Target, the ribosomal silencing factor RsfS from Microthrix: MTLETDELTNLDVDTVALARAASFAADAKDGAAIEVLDVSGVQVMCDVFVLVSGRTERQVKAIADEVEAVVRERTGRTPQSVEGRDSLRWVLLDYGDVIVHAFVEEDRGYYRLERLYGDVPRLQWQ

Starting binder, an antibody Fv: VH: QVQLVQSGAEVKKPGSSVKVSCKASGGIEKYAFYHWVRQAPGQGLEWIGRIIPVRGRTNYNQKFKGRATITADKSTSTAYMELSSLRSEDTAVYYCARADILSFSYFQYWGQGTLVTVSS VL: QIQLTQSPSSLSASVGDRVTITCSASSSVSAIYWYQQKPGKAPKAWIYYTDELESGVPSRFSGSGSGTDYTLTISSLQPEDFATYYCQQYSNFTFTFGGGTKVEIK

Co-folded model of the target and the binder:
């Protein structure tokens, strides 16, 4: 399935393209439970979250690295900020309009974030 | 892990302004949200507003828009709330609270409170 | 703006009692958040997203509900549970609180 654009969302086309590139990159590194959340109705910080989990810190690093590479290749964009690379338990890639969250499965952060945003629209990304 | 320490109690005259500070330590500072909530004596809780320092954005309860100003200093991890044109009904304990992306919809951490008394 | 009505406003109970506090919203909300406040102290986050206990909250506490009707339950009241409990919601970028329920020693 692929992300729907202007006909089904009010999100900027470039925002959706970045989220799609990040999702494909996470999938290429076998990221689990990939979700694209339209948070624009509840969050004032950004418009879209991309969530993914990895089984280990090593896989979380591989996911984060691939997201940065693929997003740069496909969109020319790099993160404004990256947090959590020292522990690799929760890596946050802040692109401004999109924030990518990669959690190690042992960390309950994915579950907590997914619950707190339980009512926002999910976008198809594949 | 997150600690919020607020400035001390204040006694103010009607018509004046007050500025309360809230210094945070611990936690992920860059994406923190700061809220202000007040509680009049013997009464419930009332949200005043919030600031998202990383984006420089504020939101206010409409009741306080025009009187409340919330600011932050990222370099010192300190949030401020200023309330102008004080009246006796503004007498309350003023709390700061902190949240982040994992707690955006509620008040996860609270300061100790600052009593502001407005009397003539 | 969504109004939250808590009931009862106060109650008296004995150690060991089962206590239920309600929070009713004026229109449907996605979740309710609960706080415990003791006299002279700041509120503490207690239950988030309707039924998730904050770290350190004893398992005798539970939350439930959907739509407009939500509850906080204490299965066997303990001496440290005597406090005022507040509910809260977030919608349309706005936070509102219920009026509180004071739980007192009988």
């Amino acid at each position: 399935m692929t992300l729907e654009t202007d006909e089904l969302t009010n999100l900027d086309v470039d925002t959706v393209a970045l989220a799609r590139a990040a999702s494909f990159a996470a999938d290429a590194k076998d990221g689990a439970a990939i979700e694209v959340l339209d948070v624009s109705g509840v969050q004032v910080m950004c418009d879209v979250f991309v969530l993914v989990s990895g089984r280990t810190e090593r896989q979380v690093k591989a996911i984060a690295d691939e997201v940065e590479a693929v997003v740069r290749e496909r969109t020319g964009r790099t993160p404004q900020s990256v947090e959590g690379r020292d522990s690799l338990r929760w890596v946050l890639l802040d692109y401004g309009d999109v924030i990518v969250h990669a959690f190690v499965e042992e960390d309950r952060g994915y579950y907590r974030l997914e619950r707190l945003y339980g009512d926002v629209p999910r976008l198809q990304w594949q | 892990q997150v600690q919020l320490v607020q400035s001390g109690a204040e006694v103010k005259k009607p018509g004046s302004s007050v500025k309360v500070s809230c210094k945070a330590s611990g936690g992920i500072e860059k994406y923190a949200f700061y809220h202000w909530v007040r509680q009049a004596p013997g009464q419930g809780l009332e949200w005043i507003g919030r600031i998202i320092p990383v984006r420089g954005r504020t939101n206010y309860n409409q009741k306080f828009k025009g009187r409340a100003t919330i600011t932050a200093d990222k370099s010192t991890s300190t949030a401020y709330m200023e309330l102008s044109s004080l009246r006796s009904e503004d007498t309350a304990v003023y709390y700061c609270a902190r949240a982040d992306i994992l707690s955006f919809s509620y008040f996860q951490y609270w300061g100790q409170g600052t009593l502001v008394t407005v009397s003539s | 703006q969504i109004q939250l009505t808590q009931s009862p406003s106060s109650l008296s109970a004995s150690v060991g009692d089962r206590v239920t506090i309600t929070c009713s919203a004026s229109s449907s909300v996605s979740a309710i958040y609960w706080y415990q406040q003791k006299p002279g102290k700041a509120p503490k986050a207690w239950i988030y997203y309707t039924d998730e206990l904050e770290s350190g909250v004893p398992s005798r506490f539970s939350g439930s509900g959907s739509g407009t009707d939500y509850t906080l339950t204490i299965s066997s009241l303990q001496p440290e549970d005597f406090a005022t409990y507040y509910c809260q919601q977030y919608s349309n970028f706005t936070f509102t609180f219920g009026g509180g329920t004071k739980v007192e020693i009988k």

The site spans a loop from Ser40 to Met45, strands bearing Glu83, Trp90, Asp94 and His101, and a largely helical stretch from Tyr110 to Tyr117. Target residues have no prefix. Binder residues take H: or L: for the heavy or light chain and are numbered sequentially along each. All structures and changes in binding here are computed, not measured.

What L:E52S with L:F93L is predicted to do to binding is leave it as is, so the start remains the running best. In CDR-L2, serine gives up the glutamate's salt bridge to Arg115 and hydrogen bond to Tyr111. In CDR-L3, leucine loses Gly41 but still covers Val42 and Val44, suggesting that a smaller hydrophobic side chain can serve there.

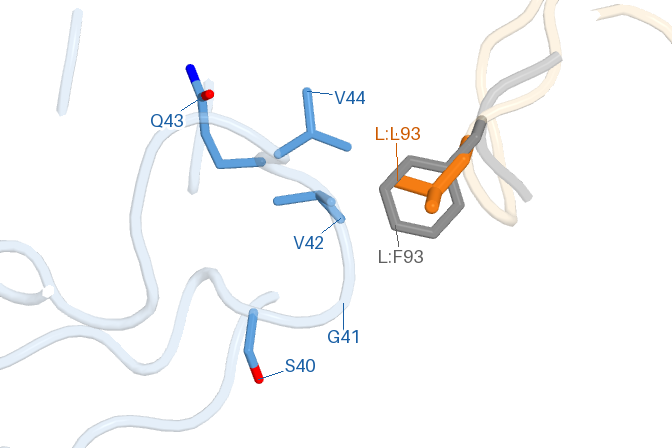
L:F93L beside Gly41, Val42 and Val44, with the old side chain gray, the new one orange and target residues blue. Here and below, any dashes link polar atoms that lie close in one sampled model; the text follows the consensus of the predictions, so the two can differ.

The expectation is that H:Y31N with L:E52Q weakens binding greatly. In the running best, H:Tyr31 of CDR-H1 lies against Met45, Glu83 and Leu92 and hydrogen-bonds to Asp94. The mutant cannot be placed reliably, so its contacts are unknown. Since serine is tolerated at L:52, loss of the tyrosine is the likelier cause.

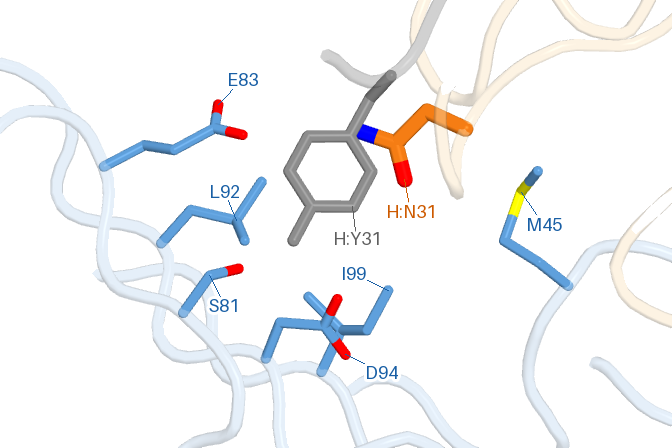
H:Y31N with Met45, Glu83, Leu92 and Asp94.

For H:R57I with L:Y90F, the predicted effect on binding is favorable, and this mutant becomes the running best. In CDR-H2, H:Ile57 rests against Val44, whose backbone the arginine hydrogen-bonds. In CDR-L3, L:Phe90 stays against Val42 without the tyrosine's bond to its backbone. Nonpolar contact may suit these valines, though neither mutation is tested alone.

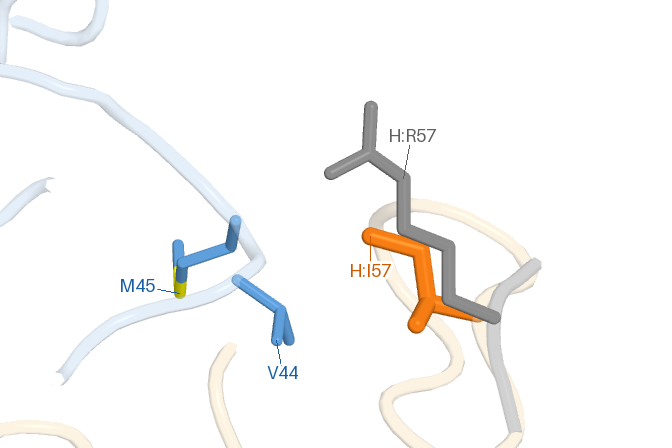
H:R57I beside Val44 and Met45.

With H:Y31V and H:R55I in place, the binder is predicted to underperform the running best by far. H:Arg55 of CDR-H2 forms a salt bridge with Asp94 and hydrogen bonds to the backbone of Met45 and Gly96, which an isoleucine side chain cannot do. No dependable pose emerges. Removing the tyrosine as well plausibly leaves Asp94 without a polar partner.

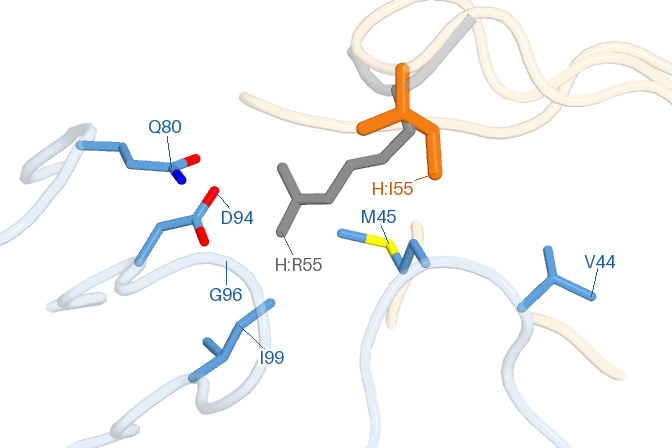
H:R55I, laid onto the earlier design's pose, near Met45, Asp94 and Gly96.

What H:Q108D with L:S30N does to modelled binding is leave it about the same, and neither is kept. Position H:108 in CDR-H3 only grazes Arg112 with either side chain, so the added charge apparently finds little to pair with. In CDR-L1, L:Asn30 retains just a trace of the serine's contact with Asp119.

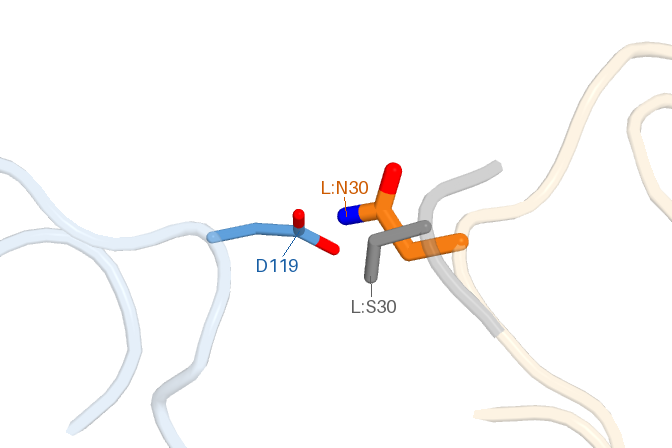
L:S30N beside Asp119.

The prediction is that H:F104A, L:Y33I and L:E52L together weaken binding. H:Phe104 of CDR-H3 spans Val42, Leu116 and Tyr117, whereas alanine merely brushes Gln43. L:Ile33 loses a faint contact with Leu116, and L:Leu52 meets Arg115 without a salt bridge. Losing the ring between the target's loop and helix is a likely cost, though it is not isolated.

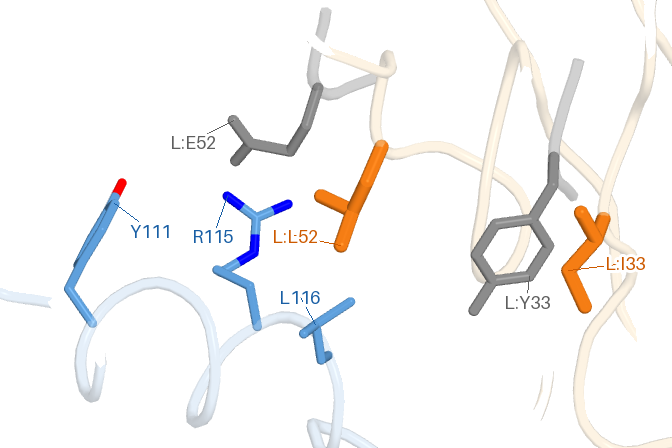
L:E52L and L:Y33I with Tyr111, Arg115 and Leu116.

For H:Y106S, the computed effect on binding is neutral, and the tyrosine stays. Serine at this CDR-H3 position loses the hydrogen bond to Arg112 and scarcely reaches it. That bond may be worth little, or new contacts elsewhere, such as H:Leu102 with Phe103, may compensate.

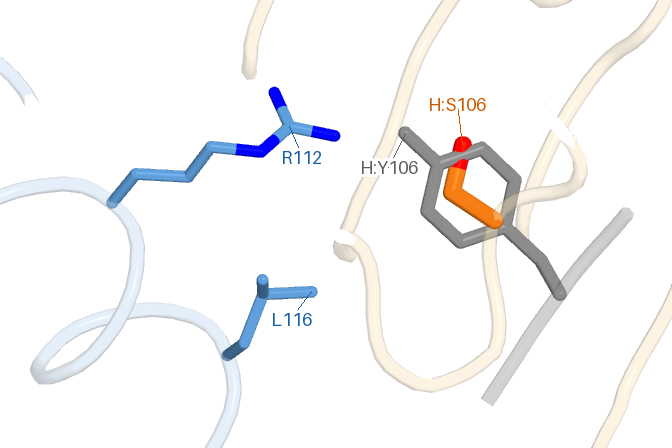
H:Y106S near Arg112 and Leu116.

With L:A31L in place, the binder is predicted to outperform the running best, and the mutation is carried forward. Alanine here in CDR-L1 makes no lasting contact, while leucine reaches Leu116. Nearby, L:Tyr49 gains contact with Arg112 and trades a hydrogen bond to Asp119 for a backbone one with Arg115. The gain probably comes from burying more of the hydrophobic Leu116.

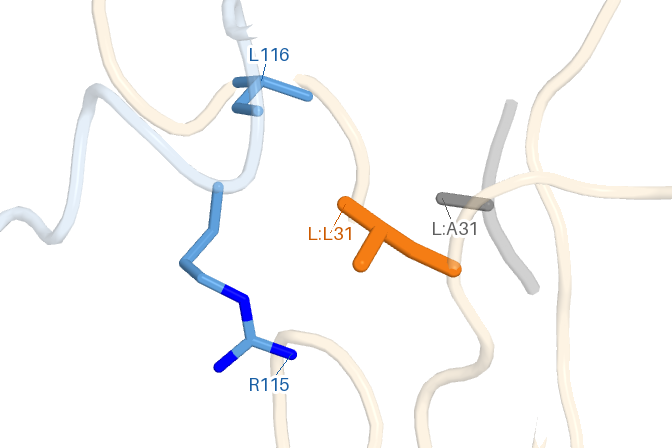
L:A31L beside Arg115 and Leu116.

What H:S105T is expected to do to binding is leave it unchanged, so the running best stands. Threonine's extra methyl group turns a glancing CDR-H3 contact with Leu116 into a closer one, apparently too small an addition to matter alone.

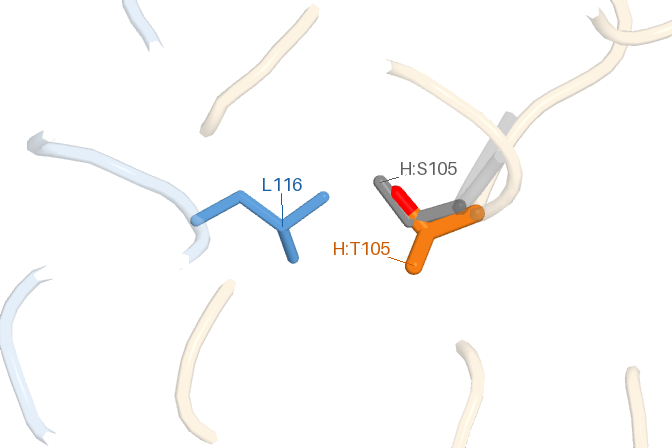
H:S105T beside Leu116.

The expectation is that H:E29F, H:F33Y and H:S105T together strengthen binding greatly, and all three enter the running best. In CDR-H1, H:Tyr33 exchanges the phenylalanine's contact with Met45 for Val44 and adds a hydrogen bond to Gln43. Position H:29 has no persistent contact before or after, and H:Thr105 again meets Leu116. The new hydroxyl is the most visible explanation, but an indirect effect of H:Phe29, or of the combination, remains possible.

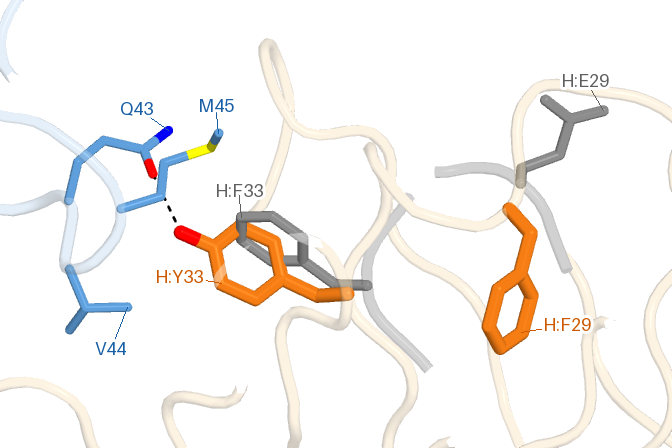
H:F33Y and H:E29F with Gln43, Val44 and Met45.

For H:L102F with L:F90H, the predicted effect on binding is unfavorable. In CDR-H3, H:Phe102 keeps the leucine's neighbors, Phe49, Trp90, His101, Phe103 and Leu113, while L:His90 loses a marginal contact with Val42. Elsewhere, H:Phe104 parts from Tyr117 and L:Leu31 from Leu116. The bulkier ring may shift the binder against the helix, although the more polar histidine could also contribute.

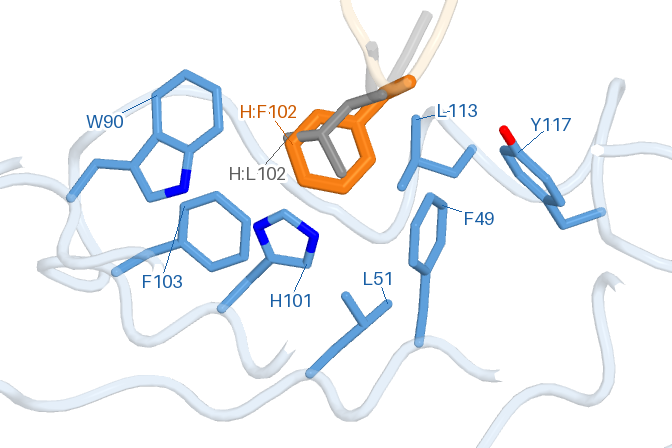
H:L102F among Phe49, Trp90, His101, Phe103 and Leu113.

With H:I28L, H:Y33F and L:L31Y in place, the binder is expected to fall far short of the running best. H:Leu28 touches Glu83 as isoleucine does. H:Phe33 lies against Val44 and Met45 but loses the hydrogen bond to Gln43. L:Tyr31 keeps Leu116 and adds a bond to the backbone of Arg115. The result fits an important role for the H:Tyr33 hydroxyl, without clearing the other mutations.

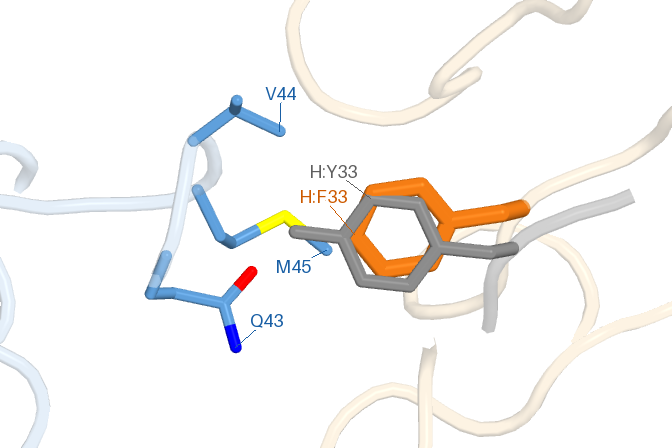
H:Y33F beside Gln43, Val44 and Met45.

What H:L102Y, H:F104I and H:T105F do to predicted binding is weaken it sharply. H:Tyr102 hydrogen-bonds to Trp90 and His101 but loses Phe49, Phe103 and the backbone bond to Tyr117. H:Ile104 no longer reaches Leu116 or Tyr117. H:Phe105 now covers those residues, while L:Leu31 loses Leu116. The new polar bonds seem a poor exchange for the disturbed hydrophobic fit.

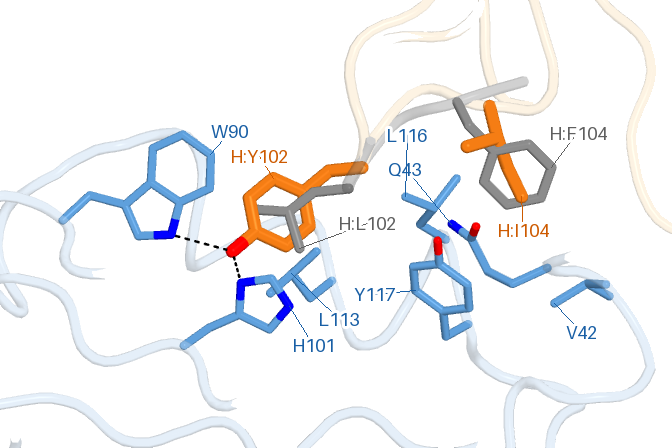
H:L102Y and H:F104I with Val42, Trp90, His101, Leu116 and Tyr117.

The prediction is that H:F104Y leaves binding about unchanged, and phenylalanine is retained. Either ring contacts Val42, Gln43, Leu116 and Tyr117. The hydroxyl gains no hydrogen bond to the target, suggesting that the ring does the work.

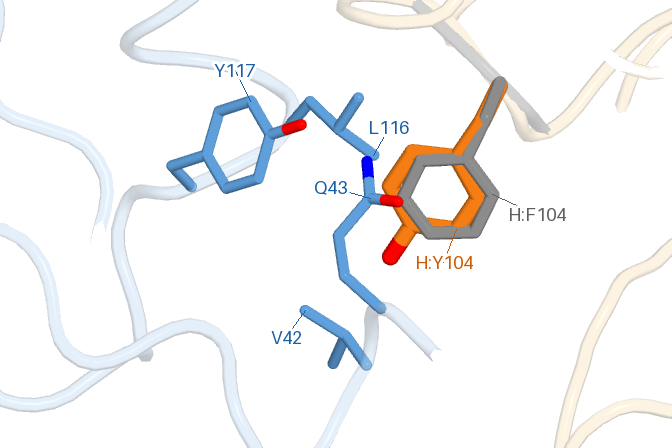
H:F104Y among Val42, Gln43, Leu116 and Tyr117.

The best design overall carries H:E29F, H:F33Y, H:R57I, H:S105T, L:A31L and L:Y90F. It is predicted to bind far better than the start, and its interface is modelled with confidence.

Final binder: VH: QVQLVQSGAEVKKPGSSVKVSCKASGGIFKYAYYHWVRQAPGQGLEWIGRIIPVRGITNYNQKFKGRATITADKSTSTAYMELSSLRSEDTAVYYCARADILSFTYFQYWGQGTLVTVSS VL: QIQLTQSPSSLSASVGDRVTITCSASSSVSLIYWYQQKPGKAPKAWIYYTDELESGVPSRFSGSGSGTDYTLTISSLQPEDFATYYCQQFSNFTFTFGGGTKVEIK

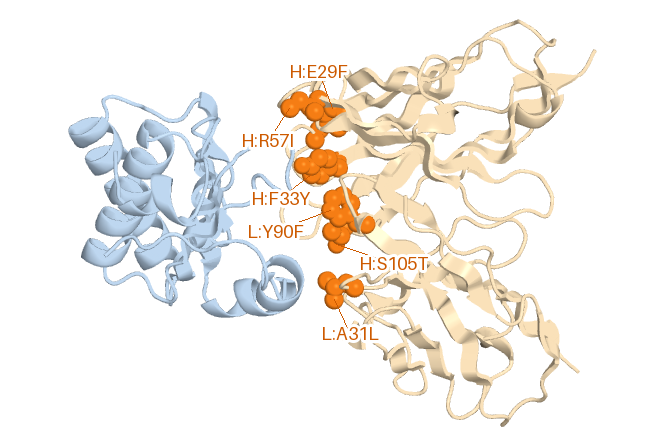
The whole final complex, with the target pale blue, the binder pale orange and side chains that differ from the start as orange spheres.

The predictions favor a hydrophobic center with specific polar partners beside it. In the center, they prefer leucine at H:102 among the target's aromatic residues, phenylalanine or tyrosine at H:104 between Val42 and the helix, and leucine at L:31 against Leu116, the only gain traced to a single mutation. Beside it, they favor H:Tyr31 and H:Arg55 around Asp94, H:Tyr33 bonded to Gln43, and nonpolar side chains at H:57 and L:90 near the loop's valines, all inferred from combined mutations.

Positions L:30, L:52, L:93, H:106 and H:108 appear more forgiving. The changes to avoid, each seen within a mutant predicted to bind worse, are removing the partners of Asp94, dropping the hydroxyl at H:33, putting an aromatic ring at H:102 and taking the ring away from H:104.